# Side-chain changes in a minibinder for an Mth938-like domain-containing protein

The starting design is a 76-residue minibinder whose two helices both lie against its target, an Mth938-like domain-containing protein from Marinicauda. Every structure and every verdict on binding here comes from computation, not measurement.

Target sequence: MARRERAPDAPLPIDAFGDGGFRIAGRRHEGSILLFAGEVHPWPRGDAAGPKDVAAADLSLFLDAADRPDVLVLGVGPAMRHPATELRKALREAGIGLEVADTPAACRLYNLIAGESRRVGAALMAV

Starting design: NEEEADEIEEIIEILFDTLIHYFNKVFDRLEKRVRKKAGGGDDEGVAPERALESLEDRILLLLVRLRLAVWKYLRQ

Computed backbone of the complex, before any changes:
């Protein structure tokens, strides 16, 4: 039985987090992830990098998109940590609003923003 | 100049990050208090927990929207 249909690029809800991964729209995903345009992408650097080491290249899925998200939610692991100034500037120049939170709070924020018909992406470090 | 504008924008970004972070910490503590008063997760306490979660969601969304509005203003 096929899943109930969604628009191809509709945001996927985050059902759960923890144990080194996420449940997204009913499916388990291991490790850090990128969420955008109805898709889940692995983000192996998110497993190894600290928040200060997140570079614009990590976020090329969003920065190079034809229809960039209005908001990107960055989940920085189990505790609040700030990304590099250079990353904020790159996102600002691309017109992408950045919301930074520890990963549990980021999942909540992502689901809330997605529910408001905003184009939203997420880059989430696993906890 | 452009350097000063970048510095002001960075300060504003950090203020919003910090504000949202501490609201989330406060919300966690309020949720725990409501759960304790409701008997540790008894279904009879669901209505107060849902009312609190709804208010928390509204506050968080307002803060996100406010950041975006400030940002649009600064880019004029």

Helix 1 of the binder presents an acidic face: Asp6, Glu9 and Asp17 form salt bridges with the target's Lys89, Arg92 and Arg88, respectively. Helix 2 supplies most of the nonpolar contact, laying Leu60, Leu61, Val64 and Leu68 across a surface that includes the target's Leu112, Ile113 and Val71. The binder's Glu31, Glu56 and Asp57 gather around target Arg108.

All mutations are in the binder. Each variant is compared with the baseline, the best design so far.

## 1. Asp6 to Tyr and Glu9 to Tyr

Changing both Asp6 and Glu9 to Tyr brings a large loss in predicted affinity. In the baseline, these carboxylates pair with the target's Lys89 and Arg92. The variant cannot be placed reliably on the target, so its contacts are unknown. Neutral tyrosines cannot form those salt bridges, which probably matters, though the two mutations cannot be judged separately.

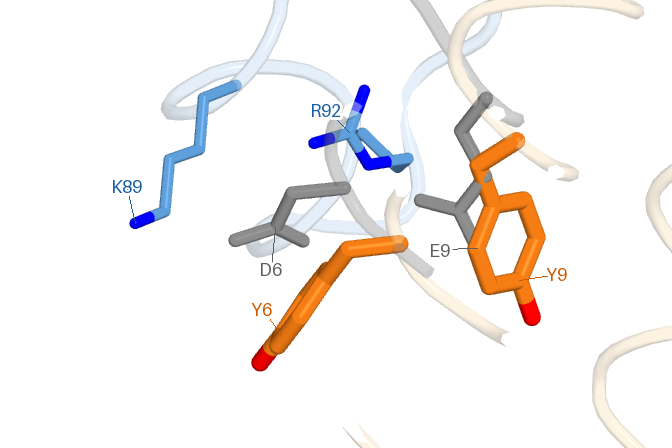
Asp6 to Tyr and Glu9 to Tyr beside target Lys89 and Arg92, with old side chains gray, new ones orange and target residues blue. The close-ups each come from a single predicted structure, whose polar contacts are dashed; the text goes by what most predictions agree on, which may be fewer bonds.

## 2. Leu68 to Trp

With Leu68 changed to Trp, binding is expected to weaken. The leucine rests against the target's Val71 and Arg118, while tryptophan keeps only Val71. The bulky ring may fit this spot less well, and a new salt bridge from binder Glu13 to target Arg92 does not rescue the variant.

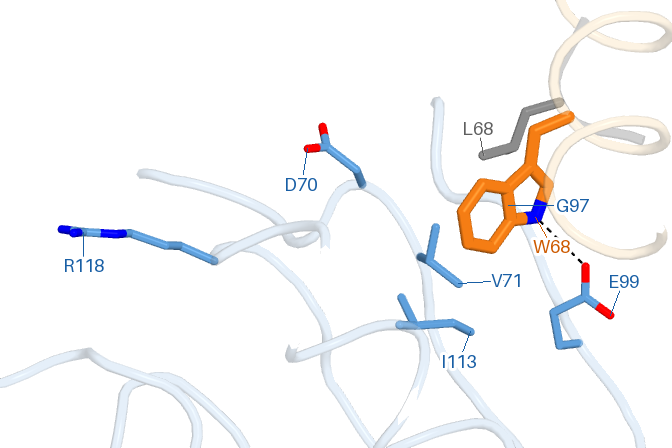
Leu68 to Trp, with target residues including Val71, Ile113 and Arg118.

## 3. Val64 to Ala

The Val64 to Ala variant performs far worse than the baseline in the prediction. Valine sits amid the contact face of helix 2, against the target's Glu99 and Ile113. With alanine, no dependable bound arrangement emerges. Removing two methyl groups plausibly leaves the middle of the interface underfilled.

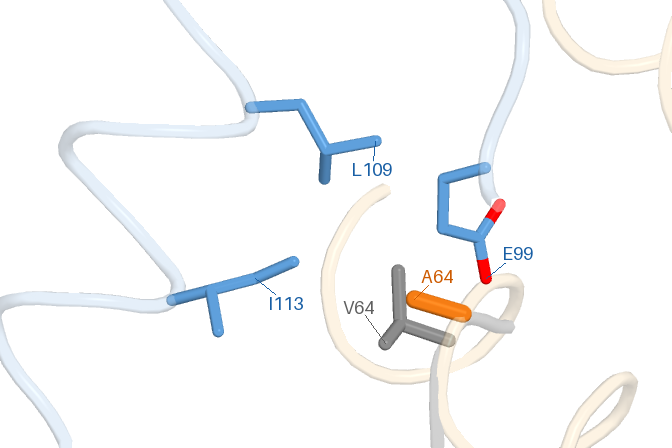
Val64 to Ala near target Glu99, Leu109 and Ile113.

## 4. Leu68 to Trp and Trp71 to Phe

Combining Leu68 to Trp with Trp71 to Phe hinders modelled binding. This time Trp68 touches both Val71 and Arg118 of the target. Phe71 makes no lasting contact, whereas the tryptophan it replaces lies against target Arg92, Gly95 and Ile96. Since Leu68 to Trp is unfavorable alone, the loss cannot be pinned on the phenylalanine.

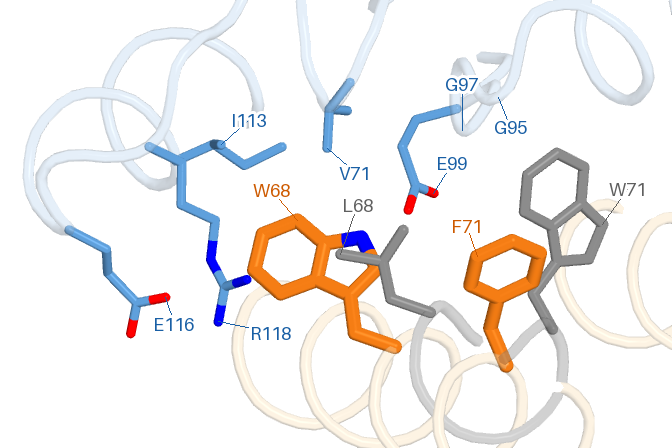
Leu68 to Trp and Trp71 to Phe, with target residues including Val71, Gly95, Gly97 and Arg118.

## 5. Val64 to Ser and Arg65 to Tyr

Val64 to Ser with Arg65 to Tyr produces a steep drop in predicted affinity. The baseline's Arg65 sits near the like-charged target Arg118, so replacing it could ease repulsion. Serine, however, puts a small polar group where valine meets target Ile113. That is a plausible cost, but there is no trustworthy model of the complex to confirm it.

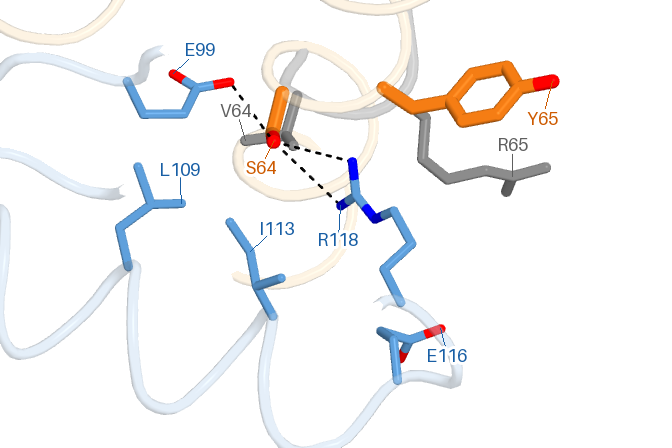
Val64 to Ser and Arg65 to Tyr, with target residues including Glu99, Ile113 and Arg118.

## 6. Leu68 to Ile

Once Leu68 becomes Ile, binding is expected to decrease. Isoleucine keeps the contact with target Val71 but loses Arg118, and binder Asp17 stops packing against target Val100. The two side chains are equal in size and branch at different carbons, suggesting that shape matters here as well as hydrophobicity.

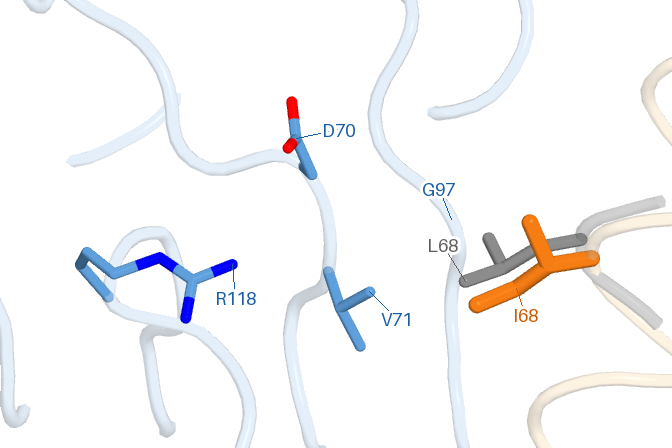
Leu68 to Ile near target Asp70, Val71, Gly97 and Arg118.

## 7. Glu53 to Lys and Leu61 to Tyr

The variant carrying Glu53 to Lys and Leu61 to Tyr is predicted to fare much worse than the baseline. Glu53 only grazes target Arg108, while Leu61 nestles against target Leu112, Ile113 and Glu116. The variant's placement is too uncertain to read contacts from. Tyrosine may crowd the leucine's site, lysine may be repelled by the arginine, or both.

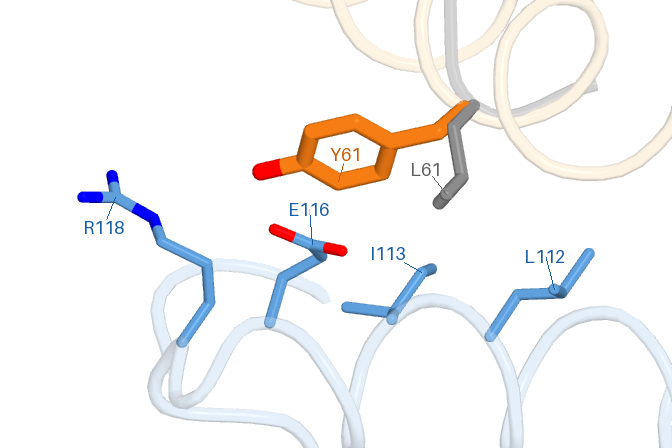
Leu61 to Tyr near target Leu112, Ile113, Glu116 and Arg118.

## 8. Leu61 to Arg

Leu61 to Arg severely hinders predicted binding. An arginine could in principle pair with target Glu116, but no convincing complex results. The leucine also covers the target's Leu112 and Ile113, and a charged group is probably a poor partner for that greasy patch.

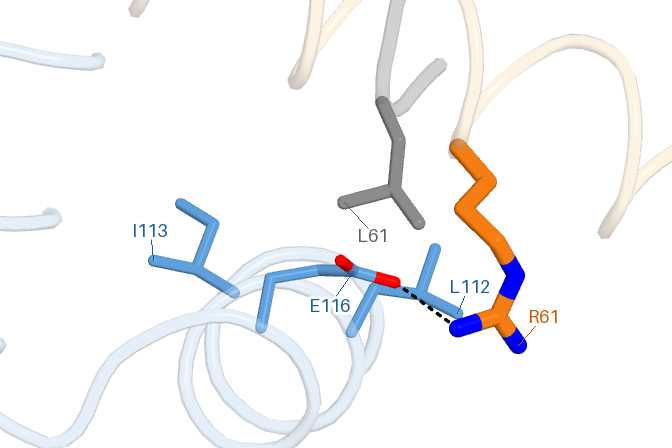
Leu61 to Arg near target Leu112, Ile113 and Glu116.

## 9. Glu2 to Lys and Arg67 to His

Glu2 to Lys with Arg67 to His gives a large gain in predicted affinity, and both mutations enter the baseline. On helix 2, Arg67 forms a salt bridge with target Glu99 but also lies close to the positive target Arg88. Histidine, shorter and mostly neutral, hydrogen-bonds to that glutamate and stays packed against it without the charge conflict. Binder Glu13 also gains salt bridges to target Arg88 and Arg92.

Glu2 has no regular partner, and its replacement lands near the like-charged target Lys89. The histidine therefore looks like the more probable source of the gain, although no variant isolates it.

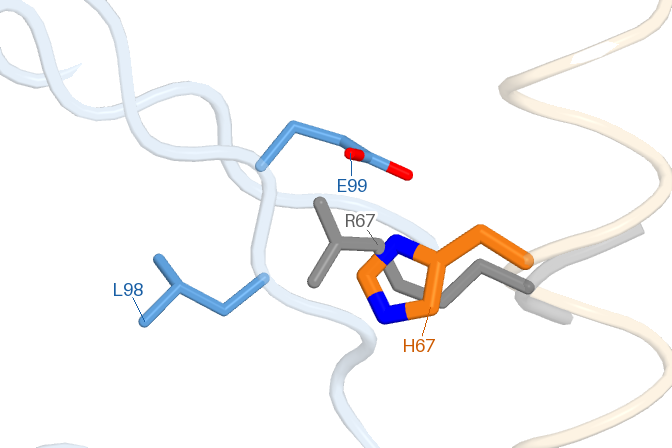
Arg67 to His beside target Leu98 and Glu99.

## 10. Glu13 to Pro and Arg75 to Tyr

With Glu13 changed to Pro and Arg75 to Tyr, binding is expected to fall sharply. Proline still touches target Arg88 but gives up the glutamate's salt bridges to Arg88 and Arg92. It also lacks the backbone NH that a helix uses for hydrogen bonding, so it may distort helix 1. Tyr75 packs against target Arg92, which Arg75 only brushes, but any benefit appears to be outweighed.

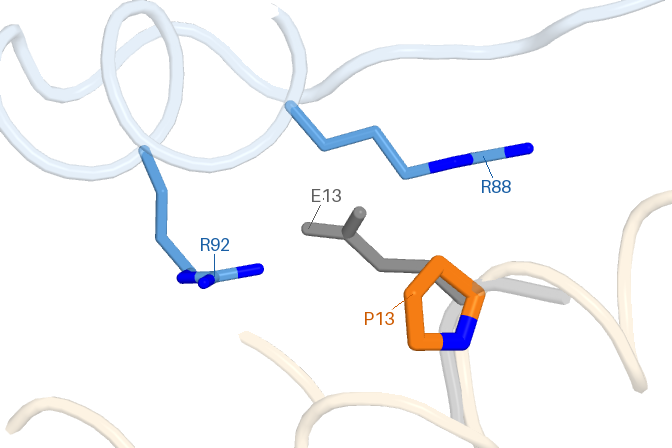
Glu13 to Pro beside target Arg88 and Arg92.

## 11. Glu10 to His and Ile14 to Leu

The variant with Glu10 to His and Ile14 to Leu is computed to bind less well than the baseline. Glu10 hydrogen-bonds to target Thr85 and leans on Thr85 and Arg88, while Ile14 just reaches target His82 and Arg88. Neither replacement holds a consistent contact. The glutamate has more to lose, though either mutation could contribute.

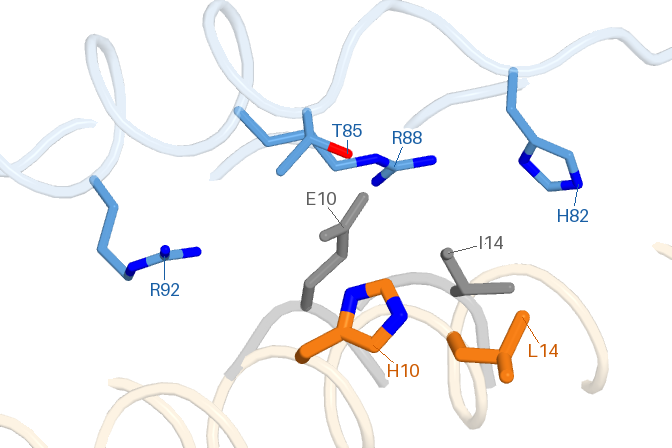
Glu10 to His and Ile14 to Leu near target His82, Thr85, Arg88 and Arg92.

## 12. Val64 to Tyr and Trp71 to Tyr

Changing both Val64 and Trp71 to Tyr greatly impairs modelled binding. The variant has no reliable position on the target. Tyrosine may be too large for the valine's space against target Glu99 and Ile113, but the effect of replacing the tryptophan beside target Arg92 and Gly95 cannot be separated out.

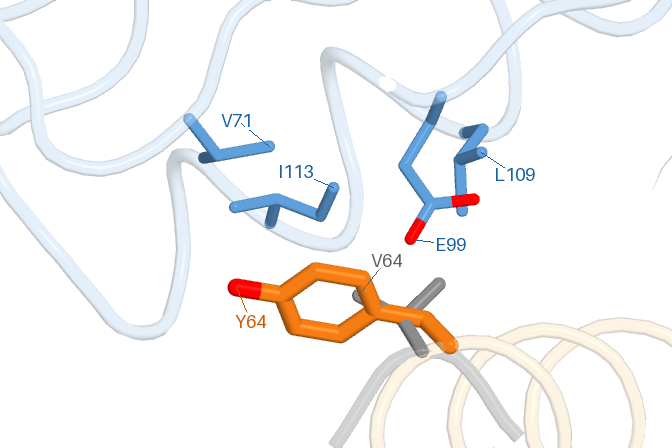
Val64 to Tyr near target Val71, Glu99, Leu109 and Ile113.

## 13. Trp71 to Phe

Trp71 to Phe alone yields a gain in predicted affinity and is carried forward. Both rings lie against the target's Arg92, Gly95, Ile96 and Gly97, so the contacts do not explain the difference. Perhaps the smaller ring sits more comfortably on this glycine-rich surface. In variant 4 it has no lasting contact, but there it accompanies binder Trp68 and Arg67, suggesting that its neighbors matter.

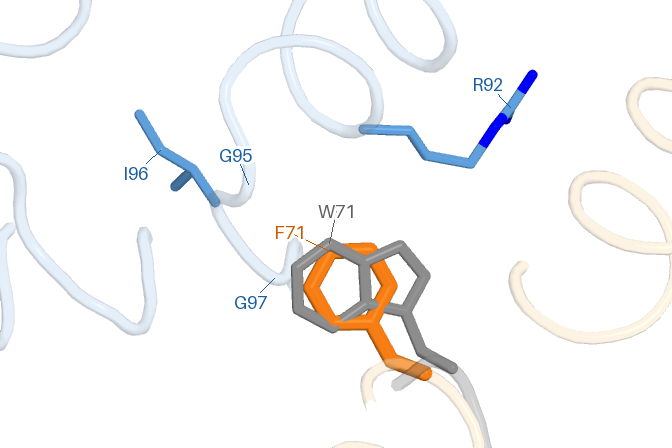
Trp71 to Phe beside target Arg92, Gly95, Ile96 and Gly97.

## 14. Val64 to Ala

When Val64 to Ala is made in the current baseline, binding is expected to decrease. Alanine still touches target Ile113 but no longer reaches Glu99, and the binder's Glu31 and Leu60 lose their contacts with target Arg108. The penalty is milder than in variant 3, possibly because the rest of the interface now compensates better.

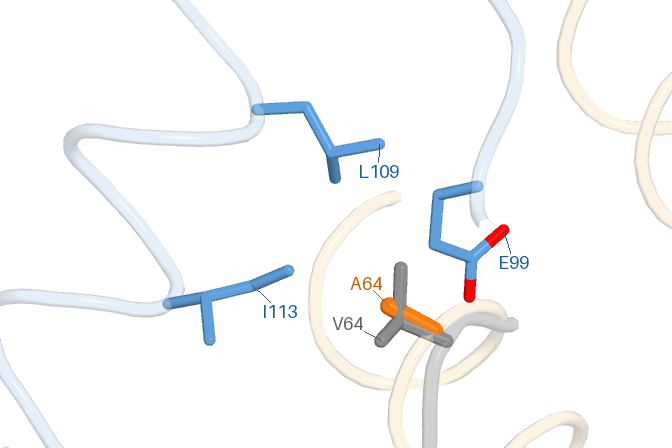
Val64 to Ala with target Glu99, Leu109 and Ile113.

## 15. Asn24 to Gln

The Asn24 to Gln variant performs worse than the baseline in the prediction. From helix 1, asparagine skims target Ala105. The longer glutamine also reaches target Arg108 and Leu109, but only faintly. Binder Glu56 gains packing against that arginine, while Glu31 loses its salt bridge to it and Leu60 its packing. The extra length may disturb this cluster without adding a firm contact.

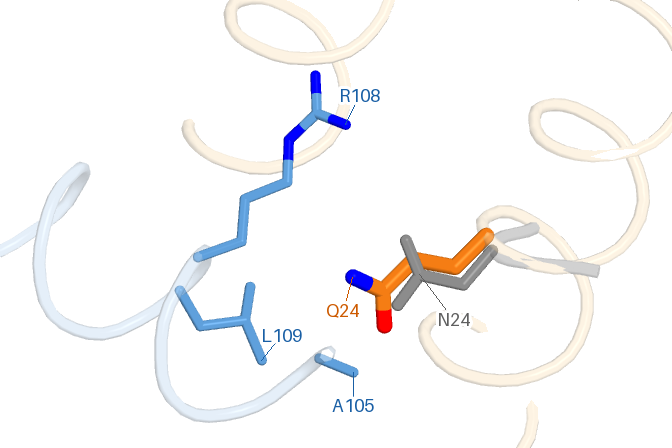
Asn24 to Gln near target Ala105, Arg108 and Leu109.

## 16. Asp42 to Ser

Asp42 to Ser is about neutral for predicted binding, and the baseline keeps its aspartate. The position lies in the loop between the binder's helices, where neither side chain has a steady partner on the target, which probably explains the indifference.

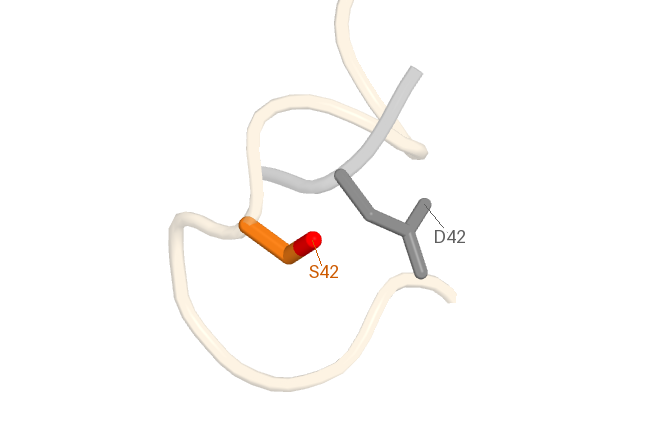
Asp42 to Ser, with no target residue close enough to be drawn.

## What this target wants from a binder

The best design carries Glu2 to Lys, Arg67 to His and Trp71 to Phe. It is predicted to bind far better than the starting design, and its interface is modelled with confidence.

Final design: NKEEADEIEEIIEILFDTLIHYFNKVFDRLEKRVRKKAGGGDDEGVAPERALESLEDRILLLLVRLHLAVFKYLRQ

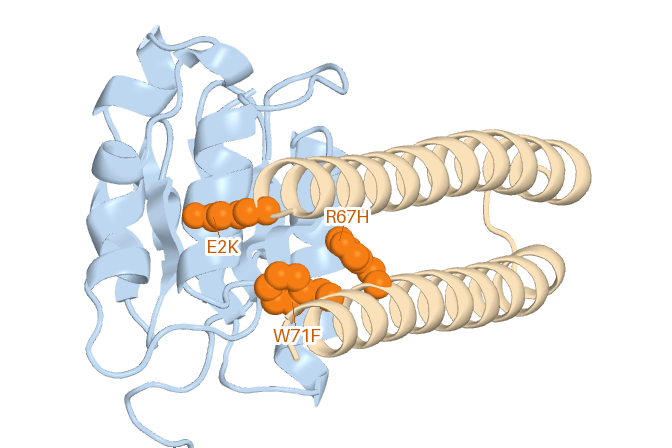
The final complex, with the target pale blue, the binder pale orange and the side chains that differ from the start as orange spheres.

The predictions favor an acidic face on helix 1, with Asp6, Glu9, Glu13 and Asp17 meeting the target's Lys89, Arg92 and Arg88, and binder Glu10 hydrogen-bonding to target Thr85. Variants that replace the acids at 6, 9, 10 or 13 all lose ground, though always as double mutations. The best design also keeps its acidic cluster around target Arg108, with the short Asn24 nearby on the binder.

On helix 2, the predictions favor nonpolar side chains of particular shapes: leucine at 61 over target Leu112, valine at 64 against target Ile113, leucine at 68 against target Val71, and phenylalanine at 71 along target Gly95 to Gly97. At binder position 67, they point to histidine as a hydrogen-bonding partner for target Glu99, with the caveat that it arrives together with Lys2.

They argue against stripping acids from the contact face of helix 1 or putting proline in it, placing a charge at 61, shrinking or enlarging 64, and swapping the leucine at 68 for tryptophan or isoleucine.